# Reading the interface of a minibinder for a Ruminococcus protein

The starting design is a 67-residue helical minibinder that rests its second and third helices against a peptidoglycan-binding domain-containing protein from Ruminococcus.

Target sequence: MAYTEQQHQEHIFELQTYLHGLAHFYDLPAVTPDGVYGENTASAVREFQQKNSLRPTGVTNTATWNAIVQAYLADTAPPTASFSIFPDGIFAYTLGDQNSGVYLIQGLLQAIRKQFLFSLPVLTSSGTYDTATQQAVQAFQKHTGLPVTGVVNPATWNHMLAISQNTLDAQAFPQYQHFPE

Starting design: SKELDNSIPRSIYSEAEIFEENVKDEKLKSKIRVLMKLITYIDNNDPDEEDVEFLIKILKKLLKDAQ

In silico complex, binder last:
């Protein structure tokens, strides 16, 4: 099956999104997701490789891609406590919840949906975590390579925040990625 | 007819900012900060009437939570 130029650009954009989200934790050079594998992207990849015991080539091979995705998914340091929607301790938002946190989840998902050309269901701002909200969360988790639970835990929330800040095409392809080509 | 113009998301942001400054509950302040980020995101991405209604609903809910 032929790999299209648009798929290639979308995968570069996705990589840049992950690098942008990881920059704070790994002190990476700044990357603006633009779908172009340029020097800023290569520099961020090289720095990530150095800090993760990979050959510092600046080329995203399969090993590098998998390491970047795993680091992004295993993000255990939330962006900041100042943007949390959780009470004290680790909690989740799930089917049946009705509160202001659900409003914020729905708002963020709708904003993400308008930037993506695919997959997220249309939501209303109801403040009730209904089946449409659950399905949207599942679609987001599937797209970003998170466990597909339909539950917004801190890890899912942090990924939603990171993606919305970057105005992303966040489609994740778990297949081999090789950049630049 | 000109009421829904480019300044409406920024107006909502300003109200949210004043609200955040005056709230003492850190959990509620955190939610207001998320709303402020959402407003910025929407304002940068060609907001429409539905986006504004969305933001107002959230702000009203957070104001109610402060009571």
């Amino acid at each position: 099956m032929a790999y299209t130029e648009q798929q290639h650009q979308e995968h570069i954009f996705e990589l840049q999104t992950y690098l942008h989200g990881l920059a704070h934790f790994y002190d990476l050079p700044a990357v603006t997701p633009d779908g172009v594998y340029g020097e800023n992207t290569a520099s961020a990849v090289r720095e990530f490789q150095q800090k993760n015991s990979l050959r510092p080539t600046g080329v995203t091979n399969t090993a590098t891609w998998n390491a970047i995705v795993q680091a992004y998914l295993a993000d255990t340091a939330p962006p900041t406590a100042s943007f949390s929607i959780f009470p004290d301790g680790i909690f989740a938002y799930t089917l049946g919840d009705q509160n202001s946190g659900v409003y914020l989840i729905q708002g963020l998902l709708q904003a993400i949906r308008k930037q993506f050309l695919f997959s997220l269901p249309v939501l209303t701002s109801s403040g009730t975590y209904d089946t449409a909200t659950q399905q949207a969360v599942q679609a987001f988790q599937k797209h970003t390579g998170l466990p597909v639970t339909g539950v917004v835990n801190p890890a899912t929330w942090n990924h939603m925040l990171a993606i919305s800040q970057n105005t992303l095409d966040a489609q994740a392809f778990p297949q081999y990625q090789h950049f630049p080509e | 007819s000109k009421e829904l113009d480019n300044s409406i998301p920024r107006s909502i942001y300003s109200e949210a900012e004043i609200f955040e400054e005056n709230v003492k509950d850190e959990k509620l302040k955190s939610k207001i900060r998320v709303l402020m980020k959402l407003i910025t995101y929407i304002d940068n991405n060609d907001p429409d009437e539905e986006d504004v209604e969305f933001l107002i609903k959230i702000l009203k809910k957070l104001l109610k939570d402060a009571q």

All structures and binding outcomes here come from computation, not from experiment.

On binder helix 2, V34 meets target F83, L104 and W157, while S30 and R33 hydrogen-bond to the backbone of the target loop around S82. Helix 3 lays F54 and I58 along the target helix carrying Y103 and G107. Binder K27 forms a salt bridge with target D88, as do binder D48 and D51 with target K114. Each mutant is compared with the working design, the best sequence up to that point.

## 1. K31R/D51K

What happens when a lysine becomes arginine and an aspartate becomes lysine?

Prediction: The mutant scores far below the starting design and is dropped. Binder K31 had touched target I85 and L104 and hydrogen-bonded to S100; the mutant has no reliable placement. Turning the partner of target K114 positive probably swaps attraction for repulsion, though the arginine may contribute.

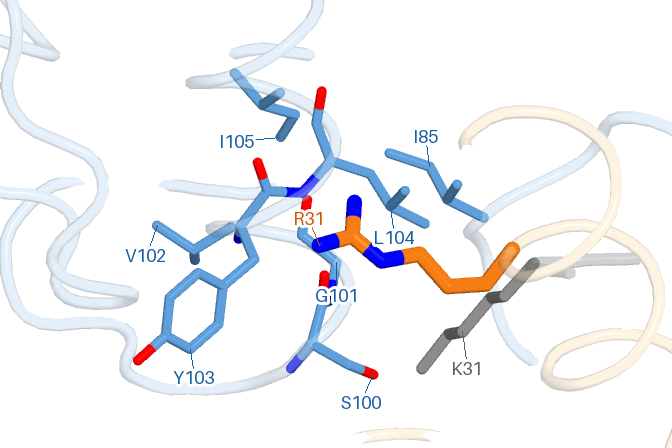
K31R overlaid on the earlier pose near target I85, S100 and L104, with the old side chain gray, the new one orange and target residues blue. These views use one predicted model apiece and draw its polar contacts as dashes; the text counts only contacts that most of the models share.

## 2. L38Y/N45Q

How does the binder fare with tyrosine in helix 2 and glutamine in the following loop?

Prediction: The pair is predicted to destabilize the complex greatly and is discarded. Binder L38 had sat against target G107 and L108, while N45 only grazed target Q115 and T167. No convincing bound structure emerges, perhaps because tyrosine is too bulky for such a close approach.

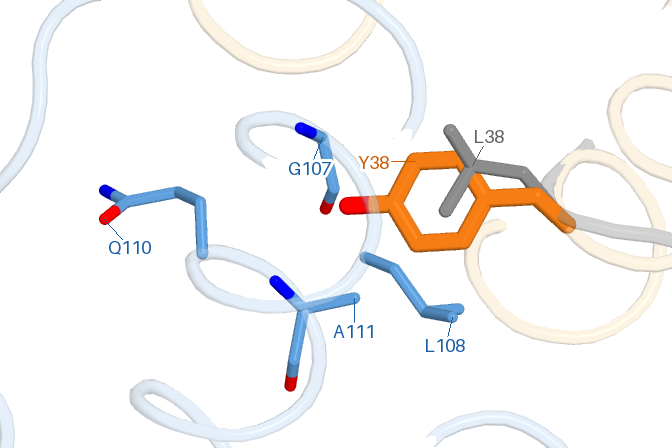
L38Y superimposed on the earlier pose, beside target G107, L108 and A111.

## 3. Y41M

What follows from trading a tyrosine on helix 2 for methionine?

Prediction: Y41M scores above the start and enters the working design. Tyrosine touched target A111, Q115, S164 and T167 and hydrogen-bonded to the A111 backbone; methionine lies against L108, A111 and S164. A flexible nonpolar chain seems to suit this patch, even though that hydrogen bond goes, along with one from binder S30 to target F83.

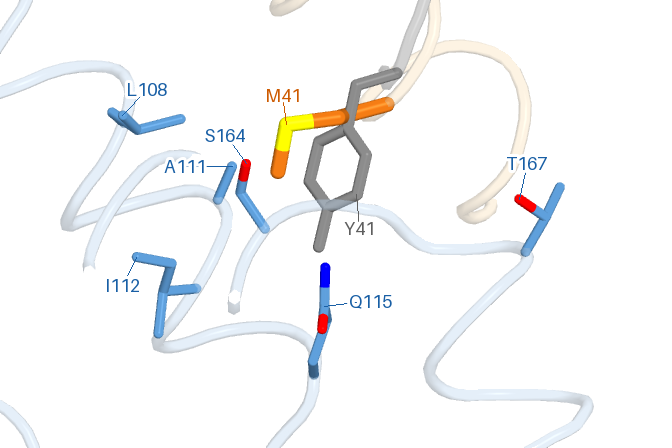
Y41M among target L108, A111, Q115 and S164.

## 4. V34E/L35E

What do two neighboring glutamates do on helix 2?

Prediction: They score far below the working design, which stands. Binder V34 had nestled among target F83, L104 and W157, with binder L35 at the fringe, and the mutant cannot be placed with confidence. Burying charge among those nonpolar groups would plausibly be costly.

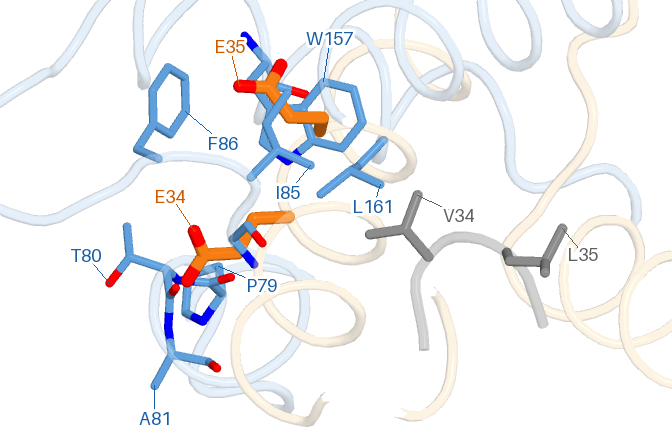
V34E/L35E laid onto the earlier pose, near target I85, W157 and L161.

## 5. L38I

Does it matter if leucine becomes its isomer, isoleucine?

Prediction: L38I is predicted to stabilize the complex greatly and is kept. In the working design, leucine rested only on target G107; isoleucine reaches L104, G107 and L108. Branching nearer the backbone apparently fits the surface around this glycine. Binder S30 also gains hydrogen bonds to the backbone of target F83 and S84, and binder M41 reaches target I112, although binder K27 loses its packing against target P87 and D88.

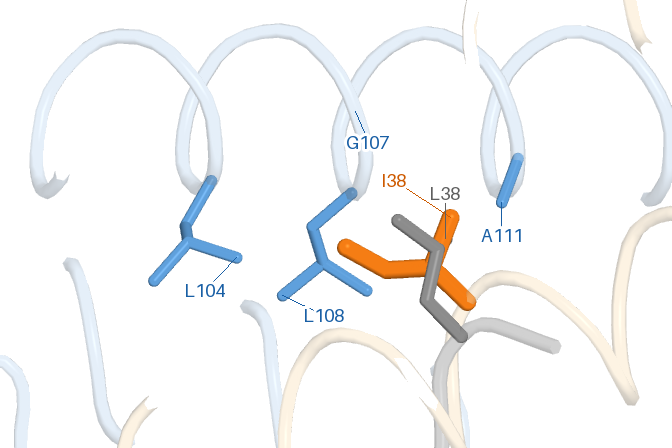
L38I with target L104, G107, L108 and A111.

## 6. F54H

What is the effect of exchanging one ring for another on helix 3?

Prediction: Histidine scores far below phenylalanine and is not adopted. Binder F54 had covered target Q106, G107, Q110 and the loop from L123 to S125. The smaller, more polar ring may suit that surface poorly, but without a dependable model of the complex the cause is unclear.

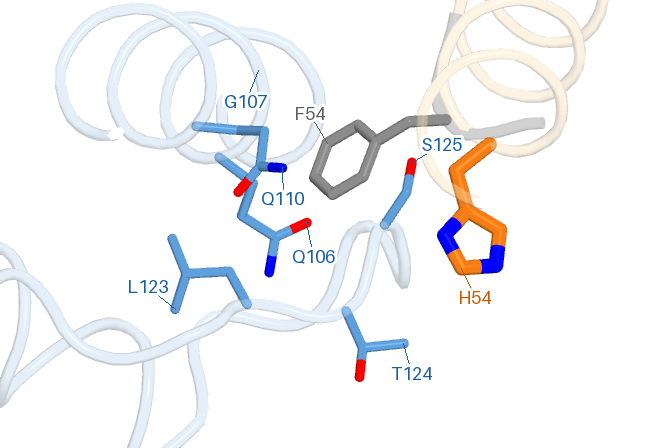
F54H overlaid on the earlier pose, by target Q106, Q110 and S125.

## 7. D51Y

How does a tyrosine compare with the aspartate on helix 3?

Prediction: D51Y is predicted to destabilize the complex severely, so aspartate stays. It had made a salt bridge with target K114 and a hydrogen bond to Q110, and the mutant finds no clear binding position. Together with the earlier mutant containing D51K, this suggests that negative charge matters here.

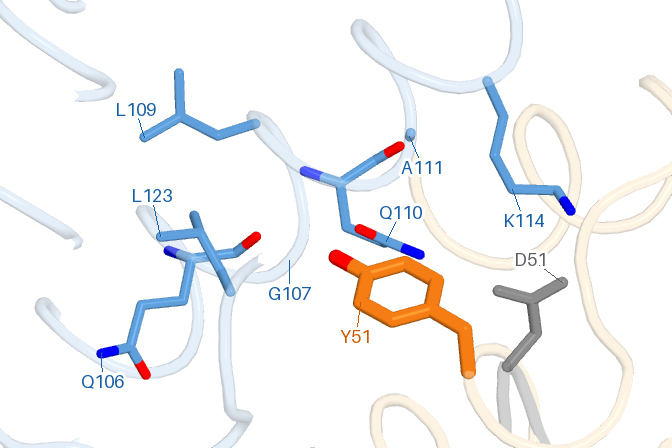
D51Y set onto the earlier pose, near target Q110 and K114.

## 8. K37L/K61A

What if two lysines give way to nonpolar residues?

Prediction: The mutant scores above the working design, and both replacements carry forward. Binder L37 gives up lysine's hydrogen bond to target S164 but still touches F83 and S164 and adds Q165. Binder A61 retains target Y103 and loses S100. Elsewhere, binder L62 meets target L104, and binder D51 loses its hydrogen bond to target Q110. Less charge beside nonpolar surface may help, though neither replacement can be credited alone.

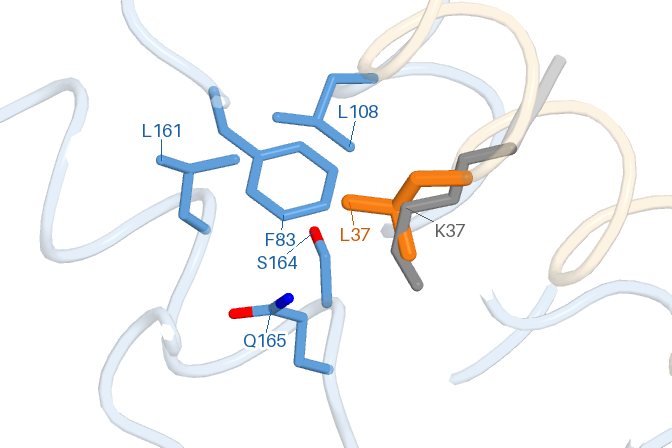
K37L beside target F83, S164 and Q165.

## 9. Y13I/F54M

What comes of replacing aromatic residues on helices 1 and 3?

Prediction: The mutant scores about level with the working design and is not retained. Binder position 13 makes no lasting target contact either way. M54 holds target G107, Q110 and S125 but gives up Q106, L123 and T124, while binder L37 loses target Q165. Methionine seems to cover enough of the patch.

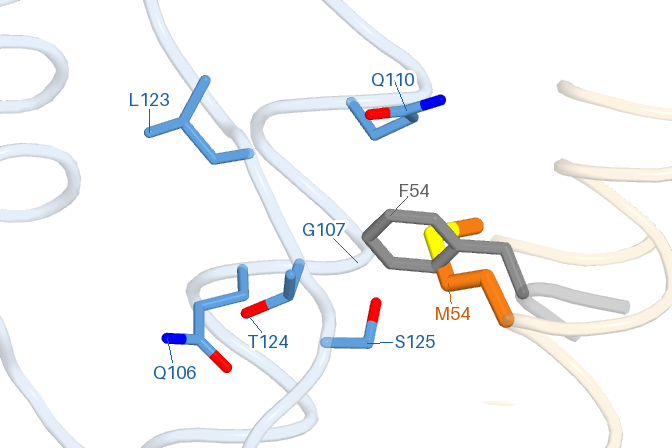
F54M with target G107, Q110 and S125.

## 10. L35F/F54M

And if that methionine is paired with phenylalanine at binder position 35?

Prediction: Predicted stability is essentially unchanged, and the working design stays. Like leucine, F35 only brushes target L104, so its extra bulk appears to go unused. M54 again touches target G107, Q110 and S125, while binder I58 and L62 lose contact with target L104.

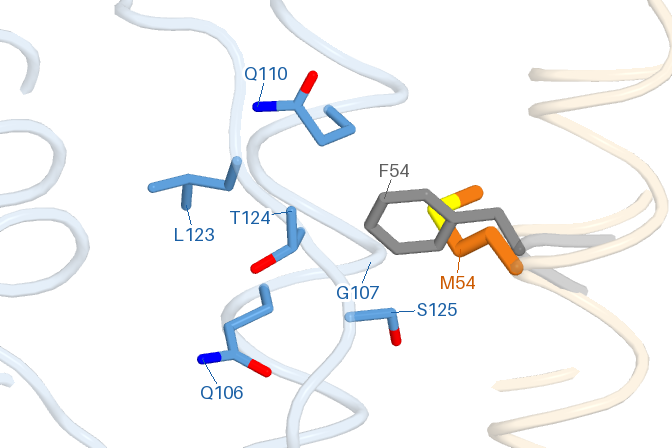
F54M in this mutant, near target Q106, Q110 and T124.

## 11. D43S/I58D

What happens when an aspartate leaves helix 2 and another appears on helix 3?

Prediction: This combination scores far below the working design and is set aside. Binder D43 had no persistent target contact, whereas I58 lay against target Y103 and L104. No trustworthy bound arrangement results, and a charge facing that hydrophobic pair is the likelier cause.

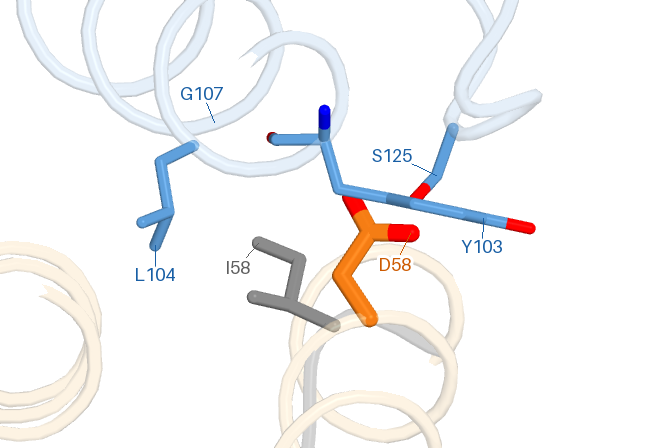
I58D superimposed on the earlier pose, facing target Y103 and L104.

## 12. K27M/N44L

How do nonpolar residues toward both ends of helix 2 affect the complex?

Prediction: The mutant scores about the same, and neither replacement is kept. M27 trades the salt bridge with target D88 for contact along target S84 to P87. Binder position 44, previously without a steady partner, now skims target L168 and Q175. Hydrogen bonds form from binder S30 and N45 to target A81 and Q115, respectively, and one from binder D46 to target K114 disappears. The gains and losses may cancel.

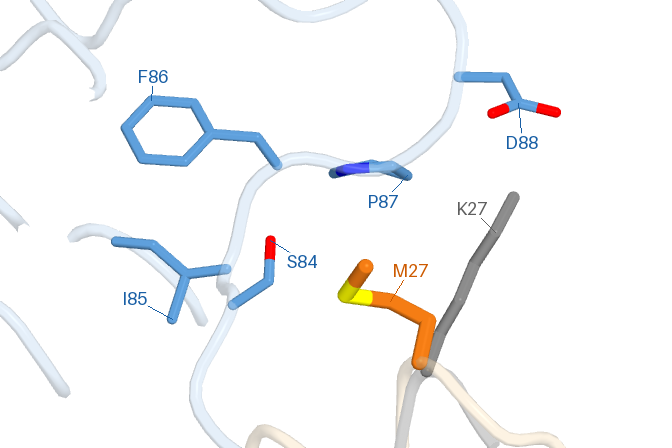
K27M alongside target S84, I85, F86, P87 and D88.

## 13. F54E

What does a negative charge do in place of the helix 3 phenylalanine?

Prediction: F54E scores on a par with the working design, which keeps phenylalanine. Glutamate loses most of the ring's contacts but touches target T124 and hydrogen-bonds to the backbone and side chain of target S125, which binder I58 now also reaches. These bonds may compensate for the lost packing, so polarity alone cannot explain the histidine result.

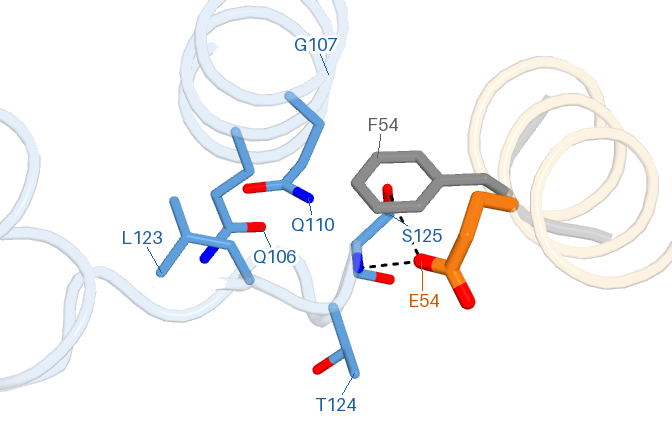
F54E next to target Q110, T124 and S125.

## 14. L35D/A61K

What results from aspartate at binder position 35 and a return to lysine at 61?

Prediction: The pair is predicted to destabilize the complex sharply and is rejected. L35 had lightly touched target L104, and A61 had met target Y103; the mutant's placement is uncertain. Since earlier designs accommodate K61, suspicion falls on the aspartate, a poor helix former that brings charge near a hydrophobic surface.

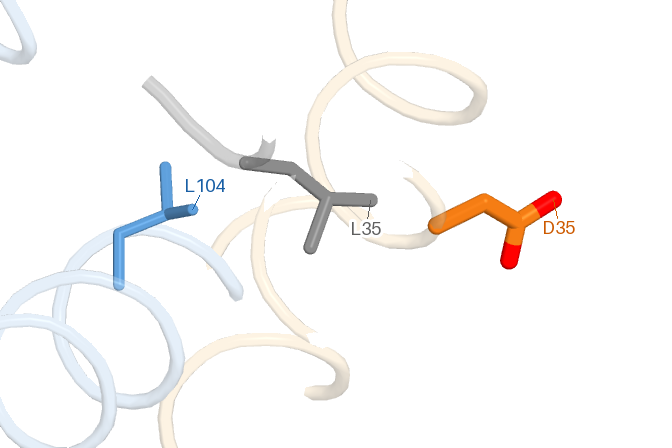
L35D laid onto the earlier pose, near target L104.

## 15. F54M

How does methionine at binder position 54 behave on its own?

Prediction: It scores roughly even with phenylalanine, which remains. Its contacts again narrow to target G107, Q110 and S125, and binder I58 takes over from binder K57 in touching target S125. An aromatic ring thus appears dispensable here.

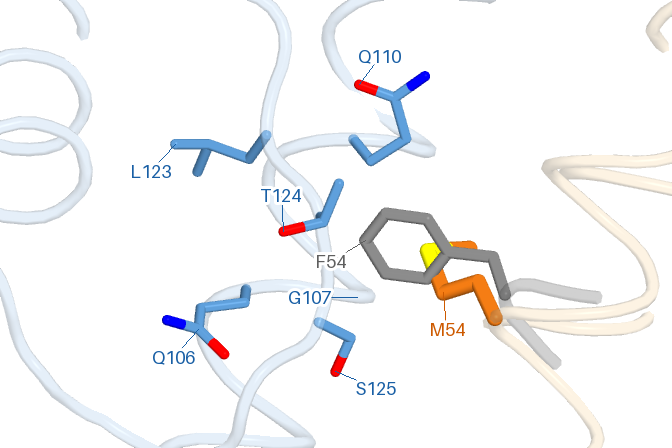
F54M alone, with target G107, Q110, L123 and S125.

## What this target wants from a binder

The best design of the series carries K37L/L38I/Y41M/K61A and scores far above the start, with a confidently modelled interface.

Final design: SKELDNSIPRSIYSEAEIFEENVKDEKLKSKIRVLMLIITMIDNNDPDEEDVEFLIKILKALLKDAQ

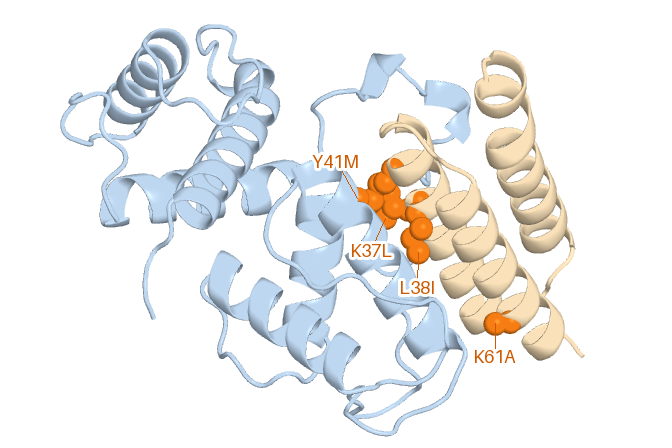
The whole final complex, with the target pale blue, the binder pale orange and side chains that differ from the start as orange spheres.

The predictions favor a nonpolar stripe on binder helix 2: valine at 34 against target F83, L104 and W157, isoleucine at 38 over target G107, and methionine at 41 by target A111. Binder I58 extends this core onto target Y103 and L104, and leucine at 37 with alanine at 61 is favored as a pair over two lysines.

Around the core, the favored models keep binder S30 and R33 bonded to the target's loop backbone and binder D51 paired with target K114. Binder position 54 accepts phenylalanine, methionine or glutamate, through either packing or hydrogen bonds.

The predictions disfavor histidine at 54 and loss of the aspartate at 51. On the less certain evidence of paired replacements, they also argue against tyrosine at 38 and acidic side chains at 34, 35 or 58.